Mutating a minibinder against an archaeal N-acetyltransferase

The target, an archaeal N-acetyltransferase: MNLNWVIGLAPKDLDPLWSQAVIDLFMTETKEKYLTSTLRSLPVEPWAANLFLVDGTGPENLQGLMWTSKLSPEIIRVVAFVIRSELQGNGWGSQCWGHFVTAAKQSGFSMVQLEVRSENTRAIEFYKRRGLEVITQIKGYYKSGLGLMMRGPI

The starting binder, 74 residues long: MKKFFIDFDDDDEDAIIEFAIQLLEENDNDTLDDDDLYEMYKEVKKEFKDDSDLSPAQIYDLLKRRVMAILSQL

A model of the two together, with the target as the first chain:
């Protein structure tokens, strides 16, 4: 298995097999259910910081993804950032973040924002170590409960 | 930056709109108002009516897409 982060497809460019692979990844790792039409309508345009973690060329090899989109001229938002549980803790998230920051800075963004489930303490600590802080709490944002909005410099 | 608490217990529609107002503020908006956001929210609900299990997070993403499409044209 030779895992790499590569530039991935935007939601609107997914064919049915890629759509299903992403839907399955989200369901397994985040418990968020998507219909194909809803997934393909996410607010993500094609660009260099849309990243797929793969160990091959087809959708059956999808192991993680990051999708990002402009929130404002200065702020890029992480729309989704998911890595299969069995691959977490091995530096893949940090590697993805490095690629993302490089691309975002080159595009002129100075801040990043995202939302995370309050119970996802590992992700929260990951983001805090990268300079993000909680700026808003959103009760009921996720089906699991409380969401946290985090923002920080890049 | 001030910390906020948003509570969906009362009405998901109003809470999502309140959340989207922050998006307008972040973009120095002079084109859209609260009534525009409310109409866009209705359009999202209508367009995605076959997905009855959308979370507020998912609805906000879909609403944000519409808002940003308009703001990017200005």
């Amino acid at each position: 298995m030779n895992l790499n982060w590569v530039i991935g497809l935007a939601p609107k460019d997914l064919d049915p097999l890629w759509s299903q692979a992403v839907i399955d990844l989200f369901m397994t790792e985040t418990k968020e259910k998507y219909l194909t039409s809803t997934l393909r309508s996410l607010p993500v345009e094609p660009w260099a910081a849309n990243l797929f973690l793969v160990d091959g060329t087809g959708p059956e090899n999808l192991q993680g993804l990051m999708w990002t989109s402009k929130l404002s001229p200065e702020i890029i938002r992480v729309v989704a950032f998911v890595i299969r549980s069995e691959l977490q803790g091995n530096g893949w998230g940090s590697q993805c973040w490095g690629h993302f920051v490089t691309a975002a800075k080159q595009s002129g963004f100075s801040m990043v924002q995202l939302e995370v489930r309050s119970e996802n303490t590992r992700a929260i600590e990951f983001y805090k170590r990268r300079g993000l802080e909680v700026i808003t709490q959103i009760k009921g944002y996720y089906k699991s409960g409380l969401g946290l909005m985090m923002r920080g410099p890049i | 930056m001030k910390k906020f608490f948003i509570d969906f217990d009362d009405d998901d529609e109003d809470a999502i709109i309140e959340f989207a107002i922050q998006l307008l503020e972040e973009n120095d908006n002079d084109t859209l108002d609260d009534d525009d956001l409310y109409e866009m929210y209705k359009e999202v609900k209508k367009e995605f009516k076959d997905d009855s299990d959308l979370s507020p997070a998912q609805i906000y993403d879909l609403l944000k897409r519409r808002v940003m499409a308009i703001l990017s044209q200005l």

The site on the target takes in the stretch from Glu32 to Pro43, the region around Leu71 and Arg77, and a strand and loop running from Glu133 to Lys143. The binder meets it with its N-terminal segment, three helices and the loop before the third. All structures and outcomes here are computed by a model, not measured. Mutations always belong to the binder, and the residues they touch belong to the target.

1. Phe8 rests on the target's Ile138 and pairs its backbone with Lys139, while Arg65 lies against Ser41 and Pro43, hydrogen bonding to the Ser41 backbone. What does F8Y + R65L do? It is predicted to impair binding. The model cannot place this variant reliably. Leucine cannot supply arginine's hydrogen bond, but either mutation could be responsible.

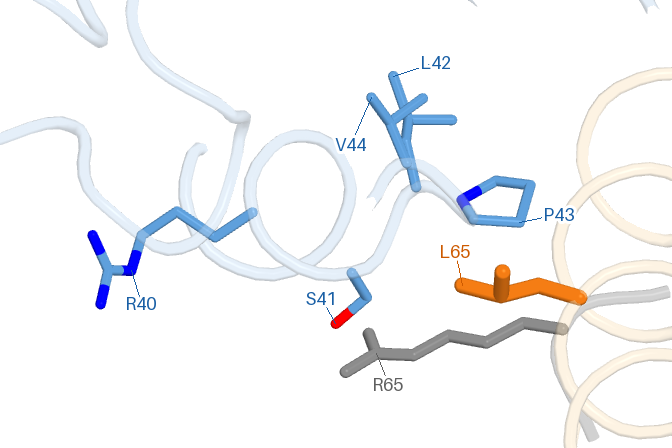
R65L overlaid on the earlier pose near Ser41 and Pro43, with the old side chain gray, the new one orange and target residues blue. These views use one predicted model apiece and draw its polar contacts as dashes; the discussion ignores those that don't recur across predictions.

2. Ile6 lies along the target's Thr136 and Ile138, and Pro56 opens helix 3 against Tyr141. How does I6V + P56K fare? It comes out behind in the prediction. No dependable pose emerges, so the effects of a shorter side chain and a new charge cannot be separated.

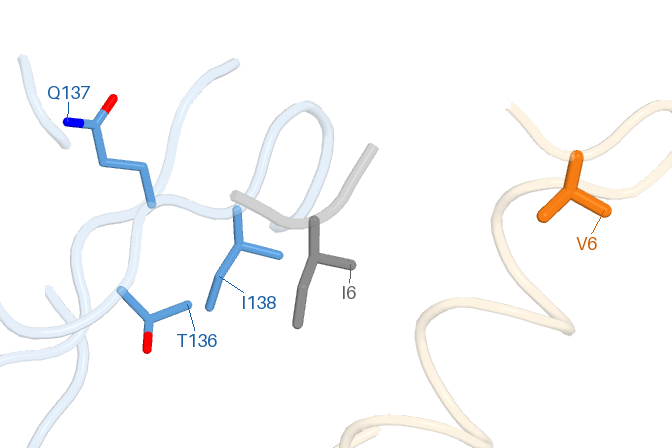
I6V overlaid on the earlier pose, beside Thr136, Gln137 and Ile138.

3. What if Phe8, on the target's Ile138, and Pro56, on Tyr141, change through F8P + P56M? The modelled interaction gets stronger, and this becomes the running best. Pro8 touches Lys139, Met56 keeps the Tyr141 contact, and the binder's Tyr60 gains one with Arg77, although Ile6 leaves Ile138. Helix 3 may sit better, but neither mutation can be credited alone.

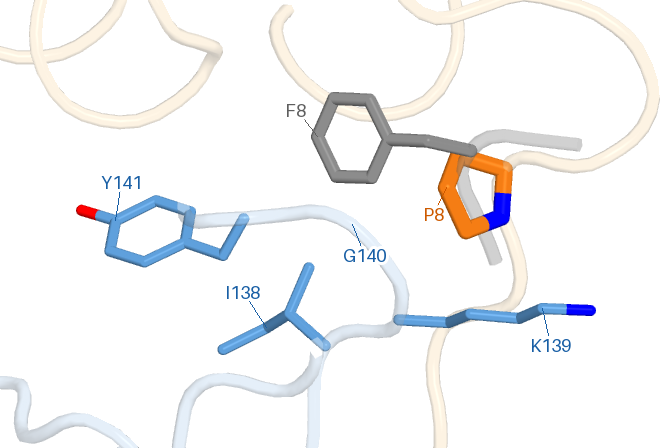
F8P beside target residues Ile138 to Tyr141.

4. Lys64 in helix 3 hydrogen bonds to the target's Ser69 and the Lys70 backbone, and touches Leu71 and the similarly charged Arg77. What follows from K64Y? It is predicted to improve binding greatly and joins the running best. Tyr64 keeps those hydrogen bonds and adds packing against Pro43 and Ser69. The neutral ring probably fills the space better while removing the repulsion from Arg77.

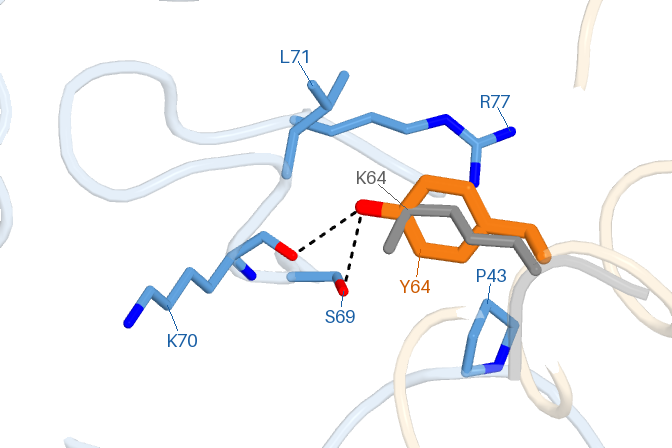
K64Y among Pro43, Ser69, Lys70, Leu71 and Arg77.

5. Phe4 pairs its backbone with the target's Ile135 and leans on Thr136, and Ser55 touches Lys143. Where does F4N + S55D land? Far behind in the prediction, with no trustworthy pose. Asparagine gives up a large nonpolar surface, and aspartate brings negative charge near the target's Glu32. Either could plausibly do the damage.

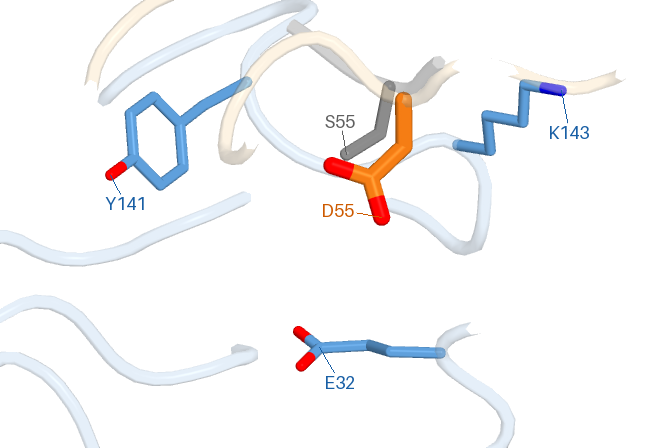
S55D near Glu32, Tyr141 and Lys143.

6. Met40 in helix 2 has no consistent contact with the target. Does M40L matter? Predicted binding is essentially unchanged, and the running best stands. Leu40 also stays clear of the target, so this looks like a conservative swap away from the interface.

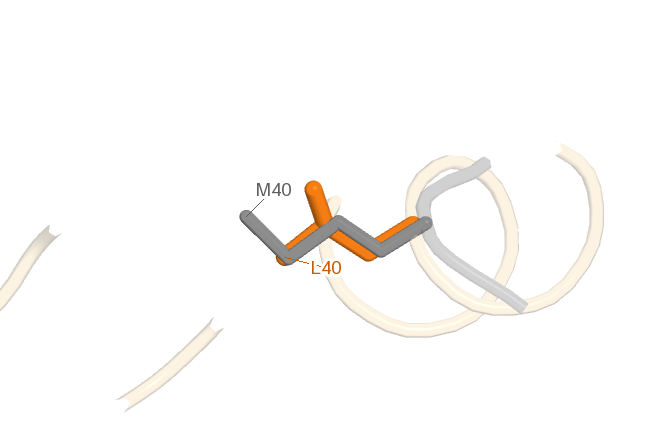
M40L, with no target residue close enough to draw.

7. Gln58 hydrogen bonds to the backbone of the target's Lys33 and touches Tyr34, while Tyr60 lies against Arg77 and Tyr141. What comes of Q58W + Y60M? This variant is much less likely to bind, by the model, which finds no settled placement. Tryptophan may be too bulky, or methionine a poor substitute for the ring; their shares are unknown.

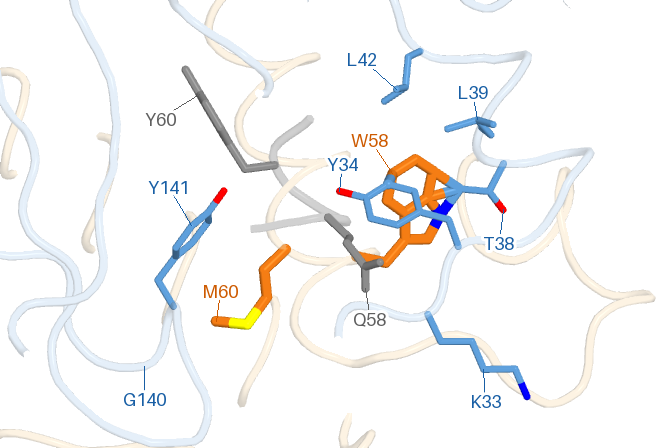
Q58W + Y60M, with Lys33, Tyr34, Leu42 and Tyr141 among the target residues shown.

8. Ala57 pairs its backbone with the target's Tyr141 and nestles against Tyr141 and Tyr142. What is the effect of A57T? The modelled interaction gets much weaker. Thr57 still touches both tyrosines and hydrogen bonds to Glu32, but the binder shifts, breaking its links from Asp51 to Thr38 and from Asp53 to Lys143. The spot appears too tight for a branched side chain.

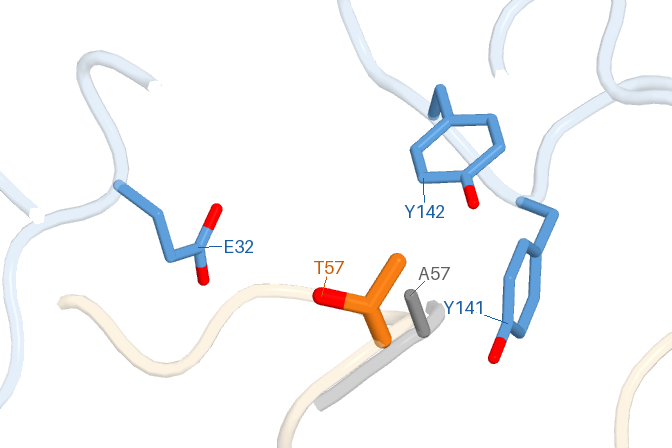
A57T beside Glu32, Tyr141 and Tyr142.

9. Leu23 in helix 1 sits against the target's Leu71. How does the model respond to L23E? It predicts that binding is severely impaired. Glu23 hydrogen bonds to Gln113 instead, while the binder's Glu26 loses Leu71 and its Tyr64 loses Ser69. A charge probably disrupts the nonpolar packing around Leu71, at a cost the new bond cannot repay.

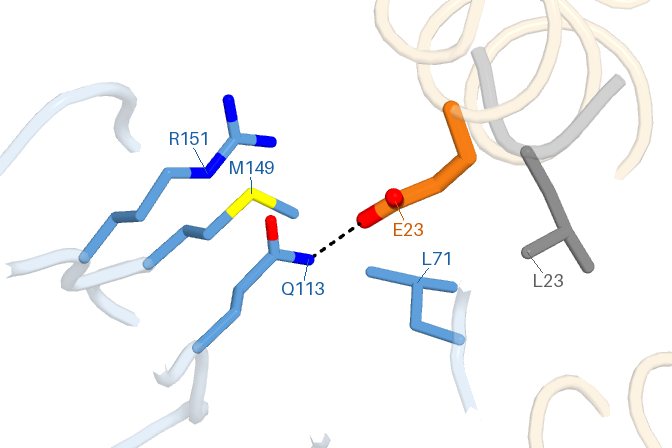
L23E with Leu71, Gln113, Met149 and Arg151.

10. Phe48 in helix 2 covers the target's Thr38 and Ser41. What happens with F48L? It falls far behind in the prediction. Leu48 makes no lasting contact, the pose moves, and the binder's hydrogen bonds from Asp51 to Thr38 and from Tyr64 to Ser69 disappear. Leucine seems to lack the reach to brace this side of the interface.

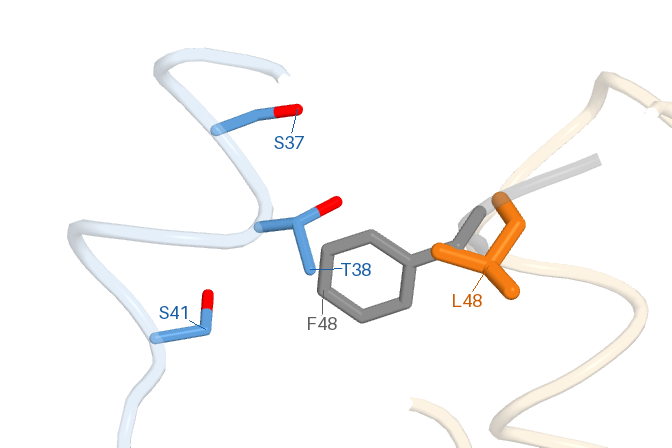
F48L facing Ser37, Thr38 and Ser41.

11. Phe5 has no steady partner in the running best, while Tyr60 touches the target's Arg77 and Tyr141. What about F5L + Y60R? Binding is predicted to suffer heavily, and the pose becomes uncertain. Arg60 would bring positive charge beside Arg77. Both variants that remove the Tyr60 ring do poorly, which suggests it matters, though each carries a second mutation.

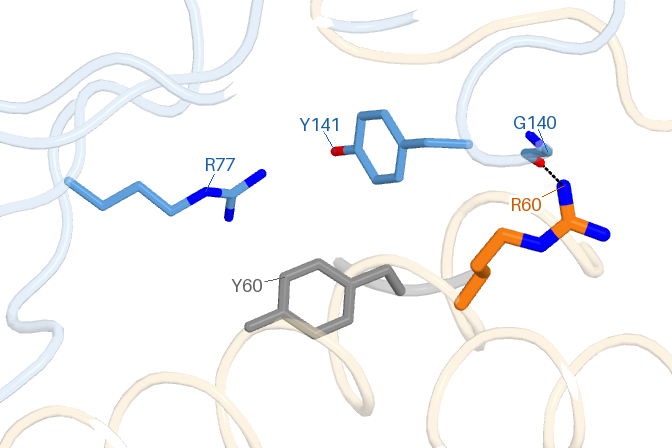
Y60R near Arg77, Gly140 and Tyr141.

12. Phe19 in helix 1 contacts the target's Tyr141 and Met149. Which way does F19I go? It comes out ahead in the prediction and is carried into the running best. Ile19 gives up those contacts for one with Ile138. A compact aliphatic side chain may fit this nonpolar patch more comfortably, though the contacts alone do not explain the gain.

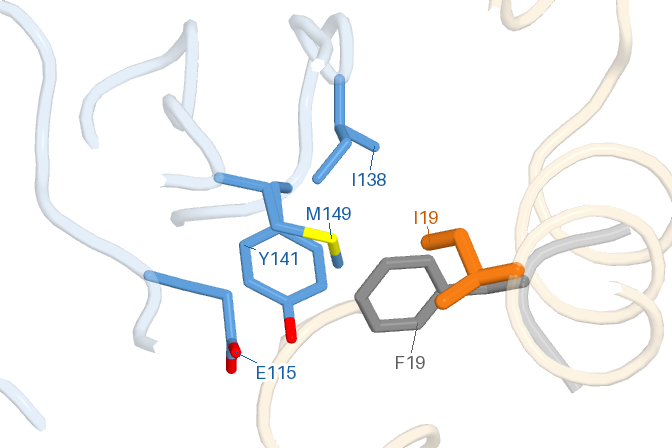
F19I among Glu115, Ile138, Tyr141 and Met149.

13. Leu54, in the loop before helix 3, only grazes the target's Thr38 and Lys143. What does L54F bring? The modelled interaction weakens. Phe54 reaches Leu35 and the binder's Asp53 gains a salt bridge to Lys33, but its Asp51 loses Leu35 and Thr38, and its Phe48 loses Ser41. The ring seems to rearrange the loop at its neighbors' expense.

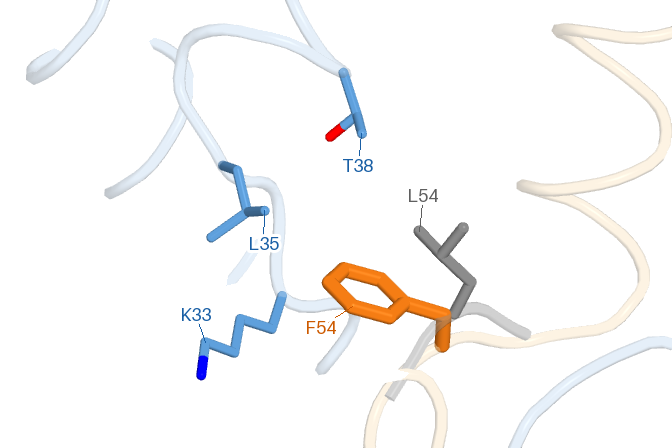
L54F near Lys33, Leu35 and Thr38.

14. Ser55 touches the target's Lys143. How much changes with S55A? The variant is far less likely to bind, by the model, and has no reliable pose. Only a hydroxyl is removed. That group may cap helix 3, and it donates a hydrogen bond to the target's Glu32 in some variants, which neither alanine nor aspartate can do. The running best lacks that bond, so this explanation is tentative.

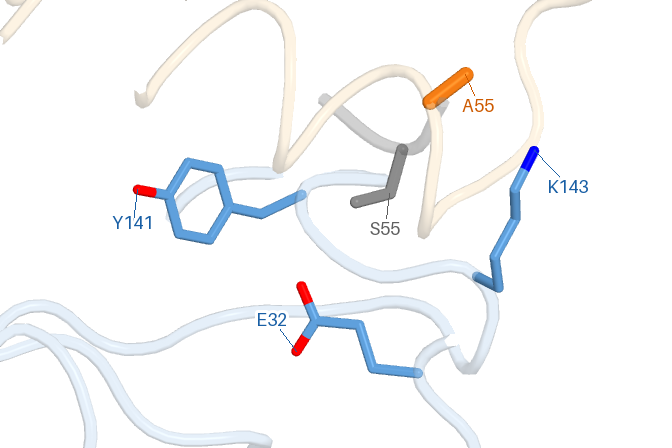
S55A overlaid on the earlier pose, near Glu32, Tyr141 and Lys143.

15. Arg65 lies across the target's Ser41 and Pro43. Does R65K make a difference? The prediction stays about level, so Arg65 remains. Lys65 keeps both contacts and hydrogen bonds to the Ser41 backbone. Either long, positively charged side chain apparently serves here.

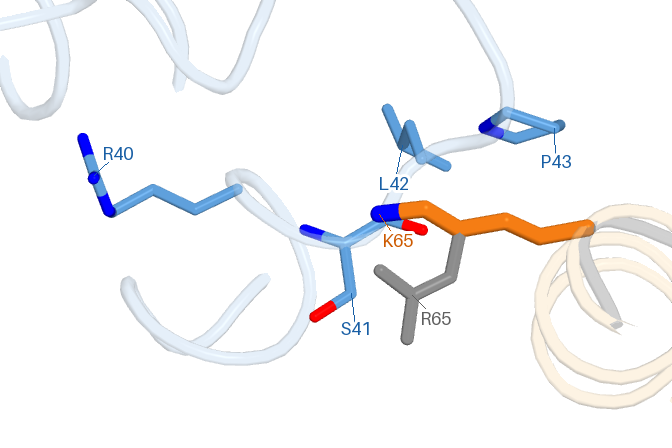
R65K beside target residues Arg40 to Pro43.

16. Glu26 touches the target's Leu71 and Ile75 and forms a salt bridge with Arg151. What is the result of E26L? The modelled interaction holds roughly steady, and the mutation is not kept. Leu26 retains both packing contacts without the salt bridge. The ion pair may contribute little, or better nonpolar packing may offset its loss.

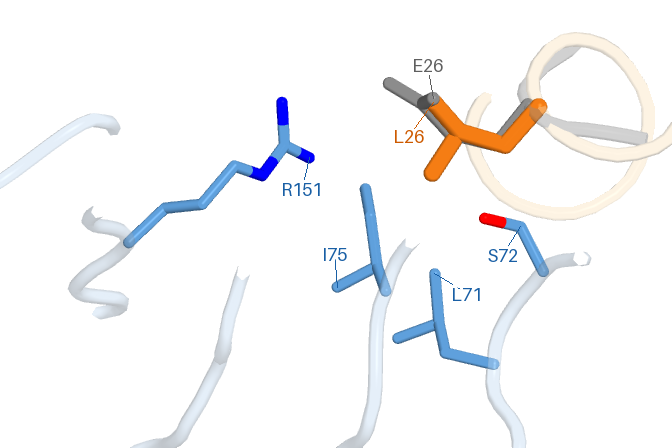
E26L with Leu71, Ser72, Ile75 and Arg151.

17. Leu62 in helix 3 rests on the target's Ser41. How does L62E compare? It is predicted to impair binding. Glu62 hardly reaches Ser41, and the binder's Phe48 comes away from Thr38 and Ser41, despite new contacts along the N-terminal segment. Leucine probably supports a nonpolar cluster with Phe48 that a charge unsettles.

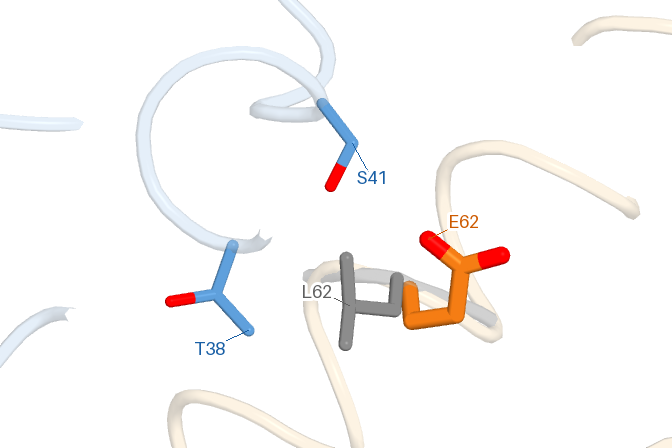
L62E near Thr38 and Ser41.

18. Arg65 touches the target's Ser41 and Pro43, and Met68 lies on Leu71. What does R65K + M68K yield? It comes out behind in the prediction. Lys65 retains only Pro43, Lys68 hydrogen bonds to the backbone of Lys70 and Leu71, and the binder's Tyr64 loses Ser69. Since R65K alone is neutral, the likelier cause is trading methionine's nonpolar contact for a charge.

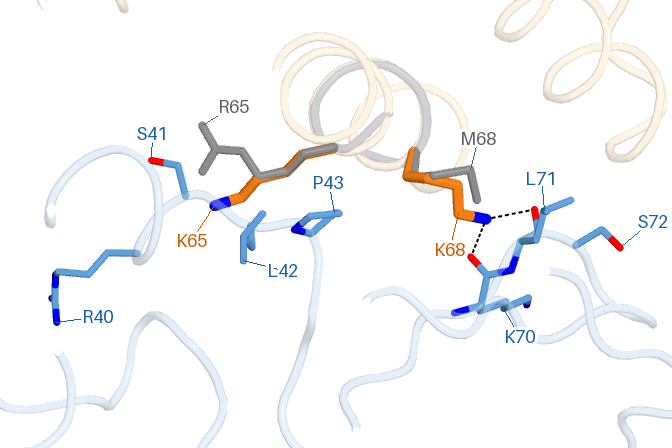
R65K + M68K, with target residues Arg40 to Pro43 and Lys70 to Ser72.

The best design overall carries F8P + F19I + P56M + K64Y. It comes out far ahead of the start in the prediction, with a confidently modelled interface.

Its sequence: MKKFFIDPDDDDEDAIIEIAIQLLEENDNDTLDDDDLYEMYKEVKKEFKDDSDLSMAQIYDLLYRRVMAILSQL

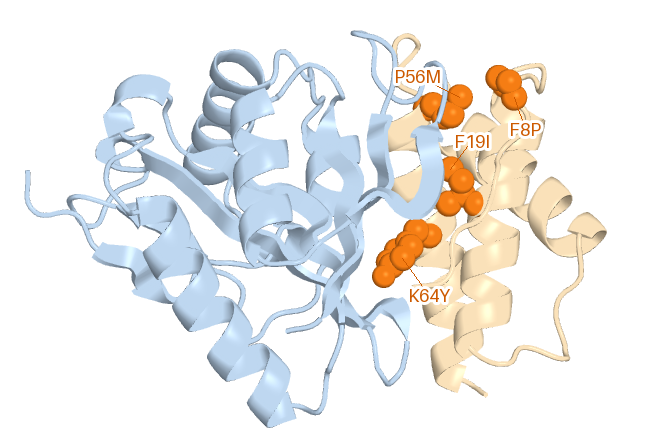
The final complex, with the target pale blue, the binder pale orange and the side chains that differ from the start as orange spheres.

For this target, the predictions favor an interface centered on the binder's helix 3. Position 64 does best with tyrosine, a neutral ring beside the target's Arg77 that still hydrogen bonds to Ser69. Position 57 favors a small alanine against the target's Tyr141 and Tyr142, position 55 a serine, and position 65 arginine or lysine. Around that helix, the model prefers the binder's Phe48 and Leu62 over the target's Ser41, Leu23 and probably Met68 on Leu71, and Ile19 on Ile138. Pro8 and Met56 are supported only as a pair, and the case for keeping Phe4, Gln58 and Tyr60 also rests on combined mutations. Positions 26 and 40 tolerate leucine.

The predictions argue against charges at binder positions 23, 62 and probably 68, extra bulk at 54 or 57, a smaller side chain at 48, and removal of the Ser55 hydroxyl. A new hydrogen bond or salt bridge tends not to pay when it displaces the packing around it.